Mutating a minibinder against a PIN domain-containing protein

The target was a PIN domain-containing protein from Lewinellaceae.

Target sequence: MNRLFVDTNIVLDLLGRRKEYPAAAELFSRADRGELEICVSALTFANANYILGRQLDRLAAVRVLRDLSLVVRVVDLSGRVVRLALNDNAFTDFEDSLQYYSALESDSEVIITRNQRDFTTSKLPVLSAGEYLNSQDKG

Starting minibinder: NELVKEIRELLKEFRKMLKDLKKKIGRRHPKIAILITAQAEIQAKKIKEKIEELEKNGDGESVEELKKKLKELEDKVDELVEKLKKERKKQ

Here is the predicted structure of the unmutated complex.
């Protein structure tokens, strides 16, 4: 079973019906069916909580996140991940560095993001949700 | 009126969200369908806030029409949420 690390923006695309919603919805639907596994950083939950709390209310935000936790595997934000991220000067955004090392620690096969250029030094393949789906559906 | 036009567009998007939600329920994706209800909740709250803004400006006839349309969509969301709860209990 393929294991995908999905970054914060893809989760927000799903939850807020943003630009990449159609592809994000298909990915998460496949995970819901057990066809693939989606890993998400604990950092994504914190970011999503902040955004959803402003758009809805605090209790509704937690409810949505509880439902999300049933579809994805939450990757710990370990001290090791923090140390690796702090020492990697290739990332201009610290949160991207945290997510990258979380993806490695989860043994994910690919990173799914809208911003592939933010992961240019990645040892893992970095694809958009649409690119990944296309690669799986071609025979 | 620009605000009325904006609210009508938001209501149109709300209807599209409901169609998508119904489709997801029918395709047996109950967990992802629940996550999509968050979109509808966010949209409804945004519409309510803009209707309240319009109400402060004193446009009473447009406000009542828009409130009625929002209520109809909110009721449909409630029906779909109840259907989702029943689907989850079967699993």
């Amino acid at each position: 079973m393929n294991r995908l690390f999905v970054d914060t923006n893809i989760v927000l695309d799903l939850l807020g019906r943003r630009k990449e919603y159609p592809a994000a919805a298909e990915l998460f639907s496949r995970a819901d069916r057990g066809e693939l596994e989606i890993c998400v950083s604990a950092l994504t939950f914190a970011n999503a909580n902040y955004i959803l709390g402003r758009q809805l209310d605090r209790l509704a935000a937690v409810r949505v996140l509880r439902d999300l936790s049933l579809v994805v595997r939450v990757v710990d934000l370990s001290g090791r991940v923090v140390r690796l991220a702090l020492n990697d000067n290739a990332f201009t955004d610290f949160e991207d560095s945290l997510q990258y090392y979380s993806a490695l620690e989860s043994d994910s096969e690919v990173i799914i993001t809208r911003n592939q250029r933010d992961f240019t030094t990645s040892k893992l393949p970095v694809l958009s949700a649409g690119e990944y789906l296309n690669s799986q559906d071609k025979g | 009126n620009e605000l009325v036009k904006e609210i009508r567009e938001l209501l149109k998007e709300f209807r599209k969200m409901l169609k998508d939600l119904k489709k997801k329920i029918g395709r047996r994706h109950p967990k992802i369908a629940i996550l999509i209800t968050a979109q509808a909740e966010i949209q409804a709250k945004k519409i309510k806030e803009k209707i309240e803004e319009l109400e402060k400006n004193g446009d009473g006839e447009s406000v009542e029409e828009l409130k009625k349309k929002l209520k109809e969509l909110e009721d449909k969301v409630d029906e779909l949420v109840e259907k989702l709860k029943k689907e989850r209990k079967k699993q």

Every structure and every effect of a mutation described here was computed, not measured.

E41L was predicted to make the binder less sticky toward the target. E41, on the binder's second helix, had formed a salt bridge with target R63, which leucine cannot do. The variant could not be placed reliably on the target, so blaming the lost charge pair is an inference.

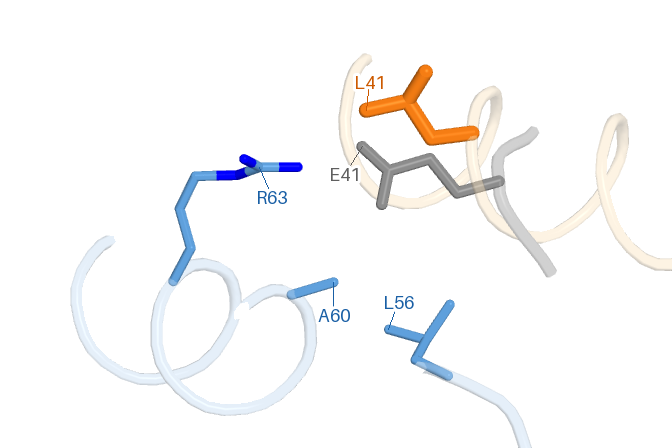
E41L near target L56, A60 and R63, with the old side chain in gray, the new one in orange and target residues in blue. Here and below, any dashes link polar atoms that lie close in one sampled model; the text counts only contacts that most of the models share.

The binder with K16F, K31E, I34L and E41D underperformed the parent sequence in the prediction, and its position was uncertain. Binder K31 had lain against target D32 and V71, I34 against D67, and K16 had only grazed R17. Glutamate beside D32 could be repelled, and the shorter D41 might struggle to reach R63, but no single mutation could be blamed.

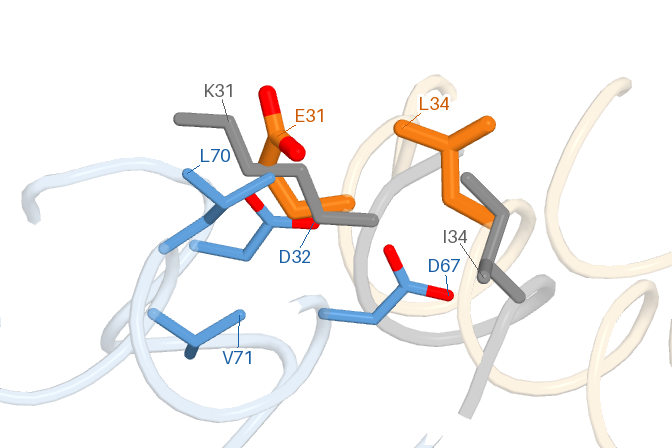
K31E and I34L with target D32, D67, L70 and V71.

With D20N, predicted binding weakened. D20, on the binder's first helix, had made a salt bridge with target R17 and a hydrogen bond to Y21. No dependable complex emerged. Asparagine keeps roughly the same shape, which suggested that the charge mattered.

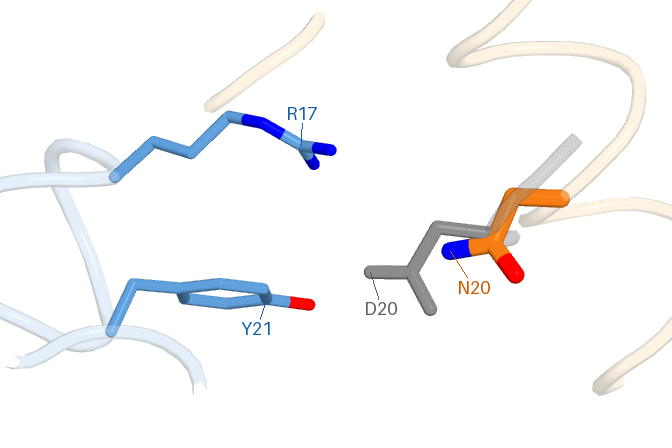
D20N with target R17 and Y21.

D20T appeared detrimental to modelled binding, again leaving the binder's placement unresolved. Threonine can hydrogen bond, but like asparagine it offers target R17 no negative charge.

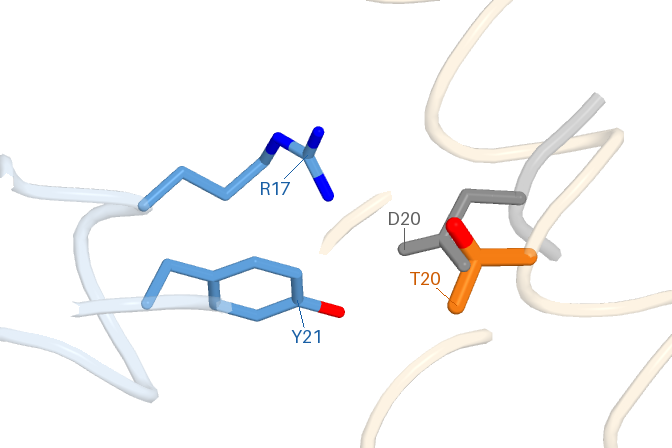
D20T with target R17 and Y21.

According to the prediction, D20E, A38V, Q39L and E41H together made the binder worse at holding the target. On its second helix, A38 had touched target V64, and Q39 had hydrogen bonded to R17 and the backbone of L14. Leucine cannot make those bonds, and histidine is a poor partner for target R63. D20E kept its charge but added length. Without a trustworthy structure, these effects could not be separated.

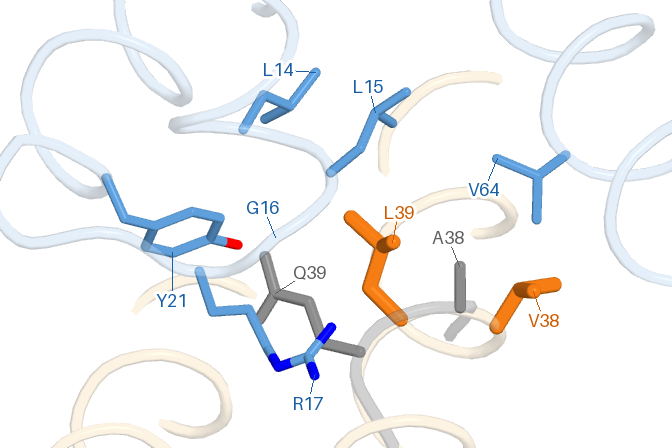
Q39L and A38V with target L14, L15, R17, Y21 and V64.

K31H left the binder less sticky in the model, with no well-defined complex. K31, near the start of the second helix, had rested on target D32 and V71 and made a backbone hydrogen bond to D32. Histidine keeps the backbone, so the loss of lysine's reach or positive charge was a likelier cause.

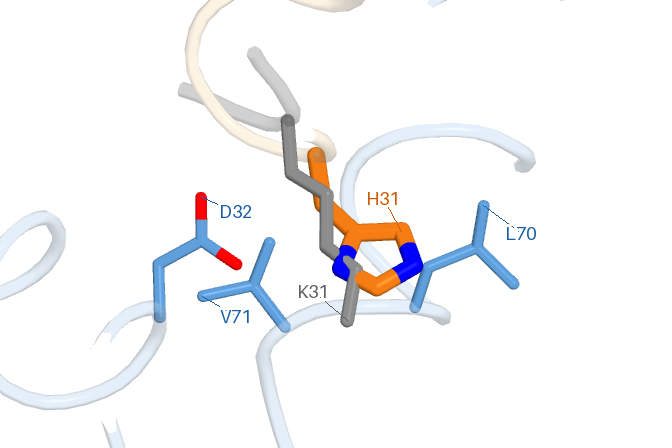
K31H with target D32, L70 and V71.

The binder with K45E was predicted to match the parent sequence. K45 had leaned on target L56 and hydrogen bonded to its backbone, whereas glutamate made no consistent contact. Elsewhere, binder K31 gained target L70 and Q39 bonded to the backbone of L15, while I32, I34 and A38 each gave up some packing. The lysine seemed dispensable, but the mutation was not kept.

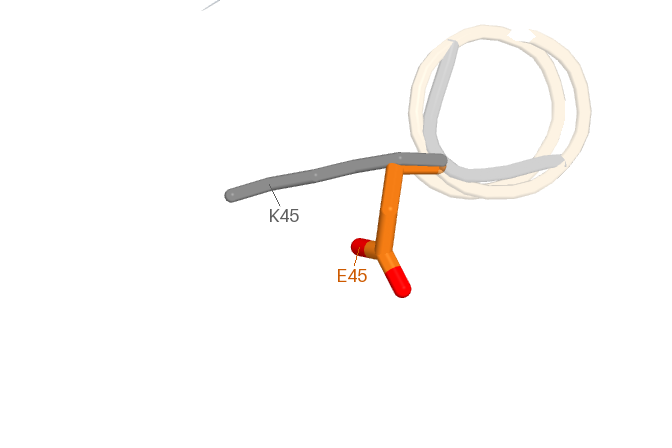
K45E, with the old binder laid onto the new pose and no target residue close enough to draw.

With I42Y, modelled binding weakened and the docking became unreliable. Binder I42 had sat against target Q55 and L56. Tyrosine's polar hydroxyl may have been hard to accommodate on this largely nonpolar patch. The starting design remained the parent sequence.

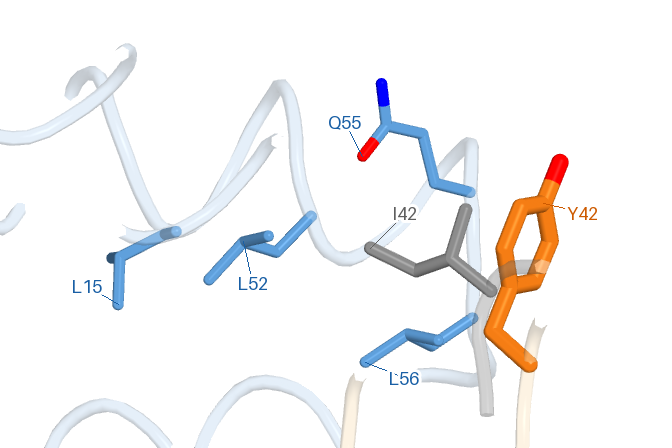
I42Y with target L15, L52, Q55 and L56.

A38S appeared strongly beneficial to predicted binding. Alanine, in the binder's second helix, had simply touched target V64. Serine lay against R63 and hydrogen bonded to both R63 and D67, so a small hydroxyl probably suited these charged neighbors better than a methyl group alone. Nearby packing shifted too: binder I32 traded target L14 for V71, L35 traded L68 for L14, K31 gained L70 and I42 lost Q55. This variant became the parent sequence.

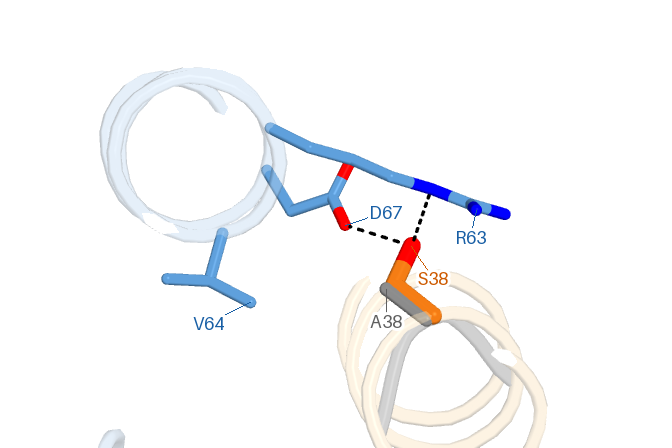
A38S with target R63, V64 and D67, the old binder laid onto the new pose.

According to the prediction, K16D made the binder no better or worse at holding the target. Both residues only brushed target R17 from the first helix, probably too lightly for the charge reversal to matter. It was not adopted.

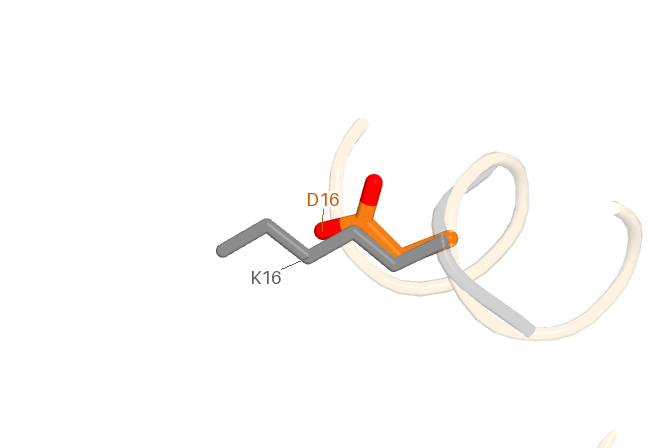
K16D, with no target residue close enough to draw.

I42M rendered the modelled binder less sticky. Methionine kept isoleucine's contacts with target L56 and A60 and added V64, while binder L35 lost target L14. That loss, or the cost of fixing a flexible side chain in place, may have outweighed the added packing.

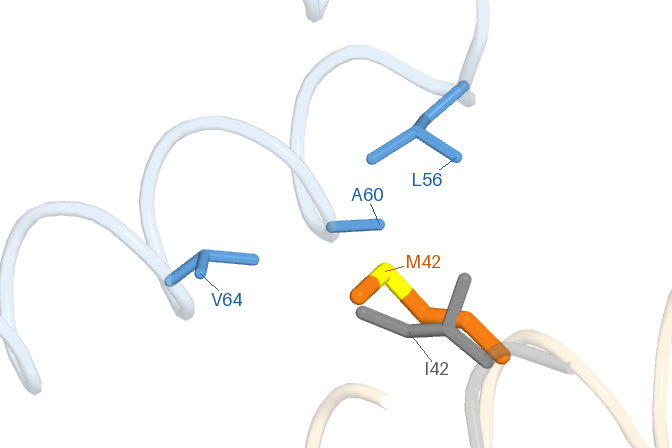
I42M with target L56, A60 and V64.

The binder with P30H performed about as well as the parent sequence in the prediction. P30, at the start of the second helix, had only skimmed target D32. Histidine made a backbone hydrogen bond to it, plausibly through the amide hydrogen that proline lacks, but this brought no evident gain.

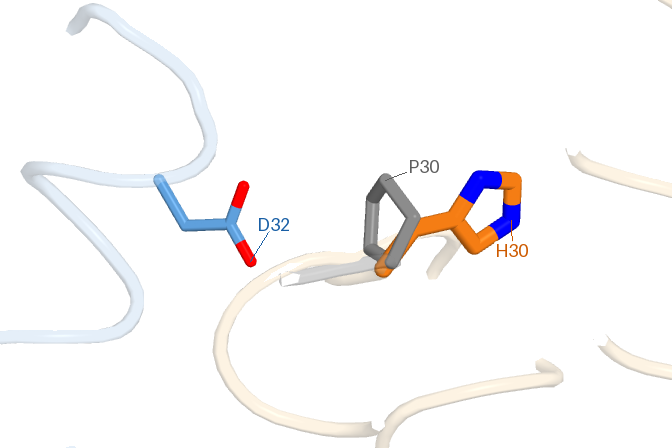
P30H with target D32.

With P30K, predicted binding weakened sharply. Lysine made the same kind of backbone hydrogen bond to target D32 as histidine had, so the contacts did not explain the drop.

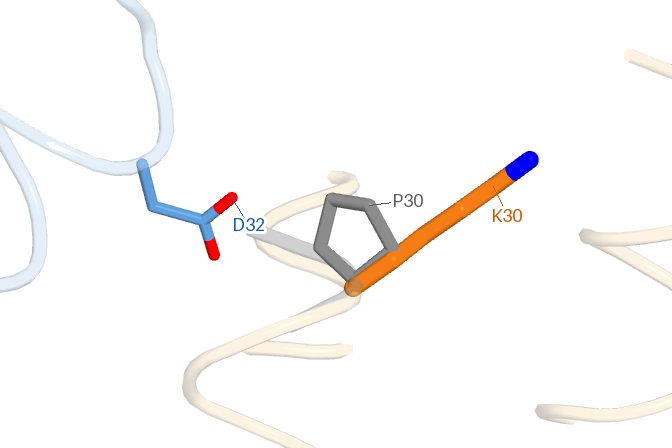
P30K with target D32.

I34Y appeared detrimental to computed binding. In this parent sequence, binder I34 made only marginal contact with target D67, and tyrosine did the same. The larger ring found no new partner, and the contacts gave no clear reason for the decline.

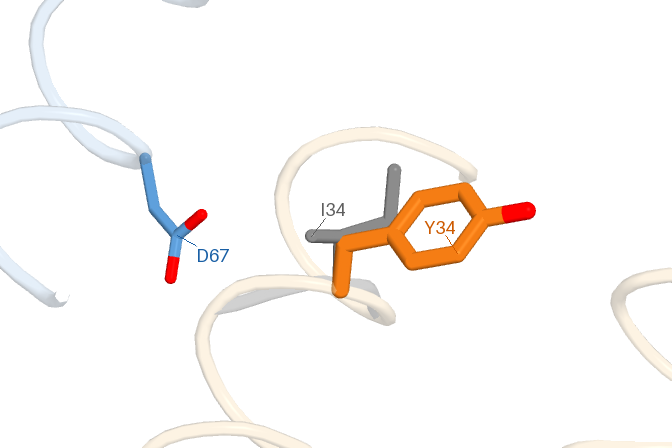
I34Y with target D67.

According to the prediction, P30F left the binder's hold on the target about unchanged. The backbone bond to target D32 appeared again, while binder L35 swapped target L14 for L68 and K31 lost V71. None of the replacements at position 30 had turned that bond into an advantage, and proline stayed.

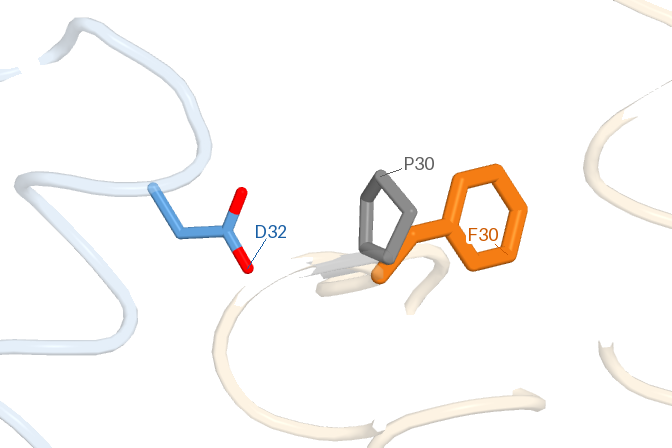
P30F with target D32.

I32M made the binder stickier in the model. Binder I32 had nestled against target F28, D32 and V71, with a backbone hydrogen bond to D32. Methionine kept all of this except V71, so no added contact accounted for the gain. Its unbranched side chain may have fitted better beside F28 or favored the helix. The mutation joined A38S in the parent sequence.

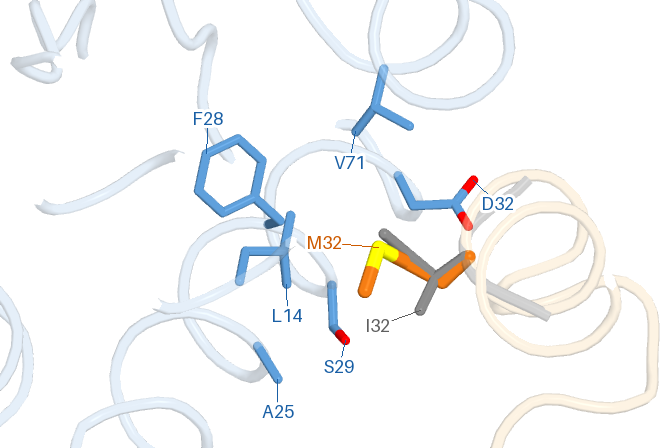
I32M with target L14, A25, F28, S29, D32 and V71.

The binder with K31R, M32N, L35N and E41D was predicted to fall far short of the parent sequence, and no reliable complex was found. Binder M32 had covered target F28, and L35 had touched L14, L15, V64 and D67. Asparagines would put polar amides against this mostly hydrophobic surface, a plausible cause, although the changes facing target D32 and R63 could also have contributed.

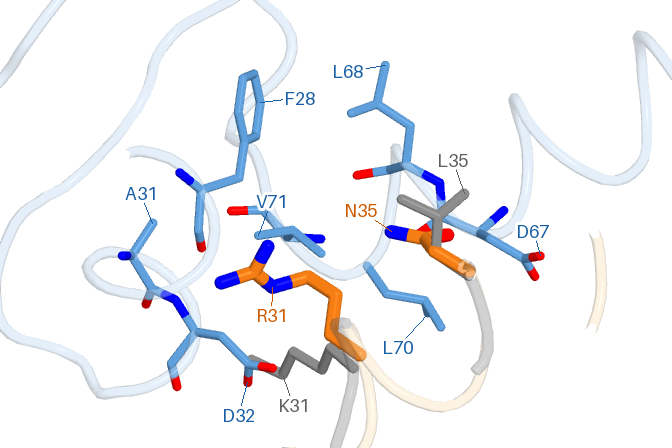
K31R and L35N with target F28, D32, D67, L68, L70 and V71, the variant laid onto the earlier design's pose.

With E13L, K16D, I42F and K46L, predicted binding improved. In this parent sequence, binder I42 had touched only target A60, whereas phenylalanine spread across L52, Q55, L56, A60, A61 and V64. Binder E13 and K46 had lacked stable contacts; L13 now rested on target R17, and L46 grazed Q55 and L56. D16 stayed marginal, as it had when tried alone. Binder M32, L35 and S38 picked up target V71, L68 and V64 respectively, while L35 lost L14, L15 and V64. A rigid, nonpolar ring filling this patch was an appealing explanation, but I42F was never tested by itself. All four mutations were kept.

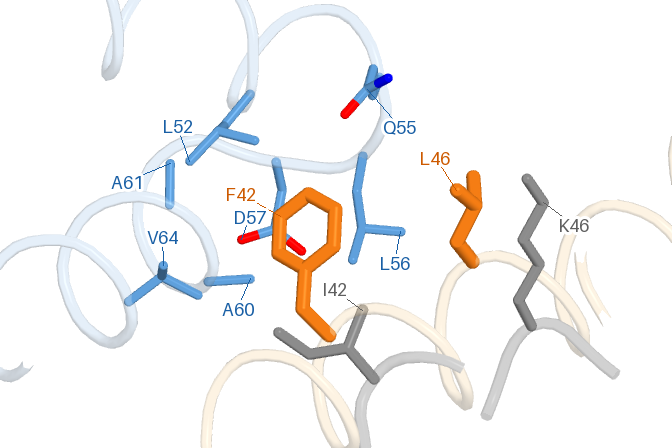
I42F and K46L with target L52, Q55, L56, D57, A60, A61 and V64.

The best design overall carried E13L, K16D, I32M, A38S, I42F and K46L. It had a confidently modelled interface and was predicted to bind far better than the starting design.

Final sequence: NELVKEIRELLKLFRDMLKDLKKKIGRRHPKMAILITSQAEFQAKLIKEKIEELEKNGDGESVEELKKKLKELEDKVDELVEKLKKERKKQ

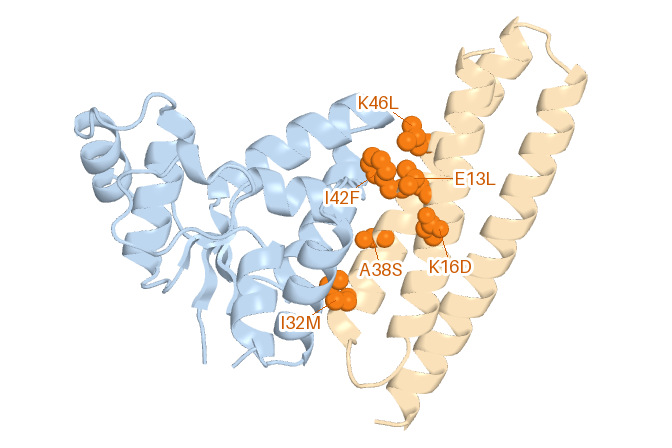
The final complex, with the target in pale blue, the binder in pale orange and side chains that differ from the start as orange spheres.

For this target, the predictions favored a second helix with hydrophobic side chains and a few well-placed polar ones. Binder position 38 did best with serine, hydrogen bonded to target D67, and position 32 with methionine against F28 and V71. The best design also had leucine at 35 against target L68, glutamine at 39 bonding to the backbone of L15, and phenylalanine at 42 on the patch from L52 to V64, though none of these was tested in isolation. Around that core, the predictions favored aspartate at 20 for target R17 and Y21, and lysine at 31 beside D32, L70 and V71. Glutamate at 41 was also preferred, although its salt bridge to target R63 was not among the final contacts.

The predictions argued against neutralizing binder D20 or E41, and against lysine at 30, histidine at 31, tyrosine at 34, and tyrosine or methionine at 42. Polar residues at 32 and 35 also looked risky, on the evidence of a combined variant. Charge reversals at 16 and 45 were tolerated, and an extra contact did not by itself mean better predicted binding.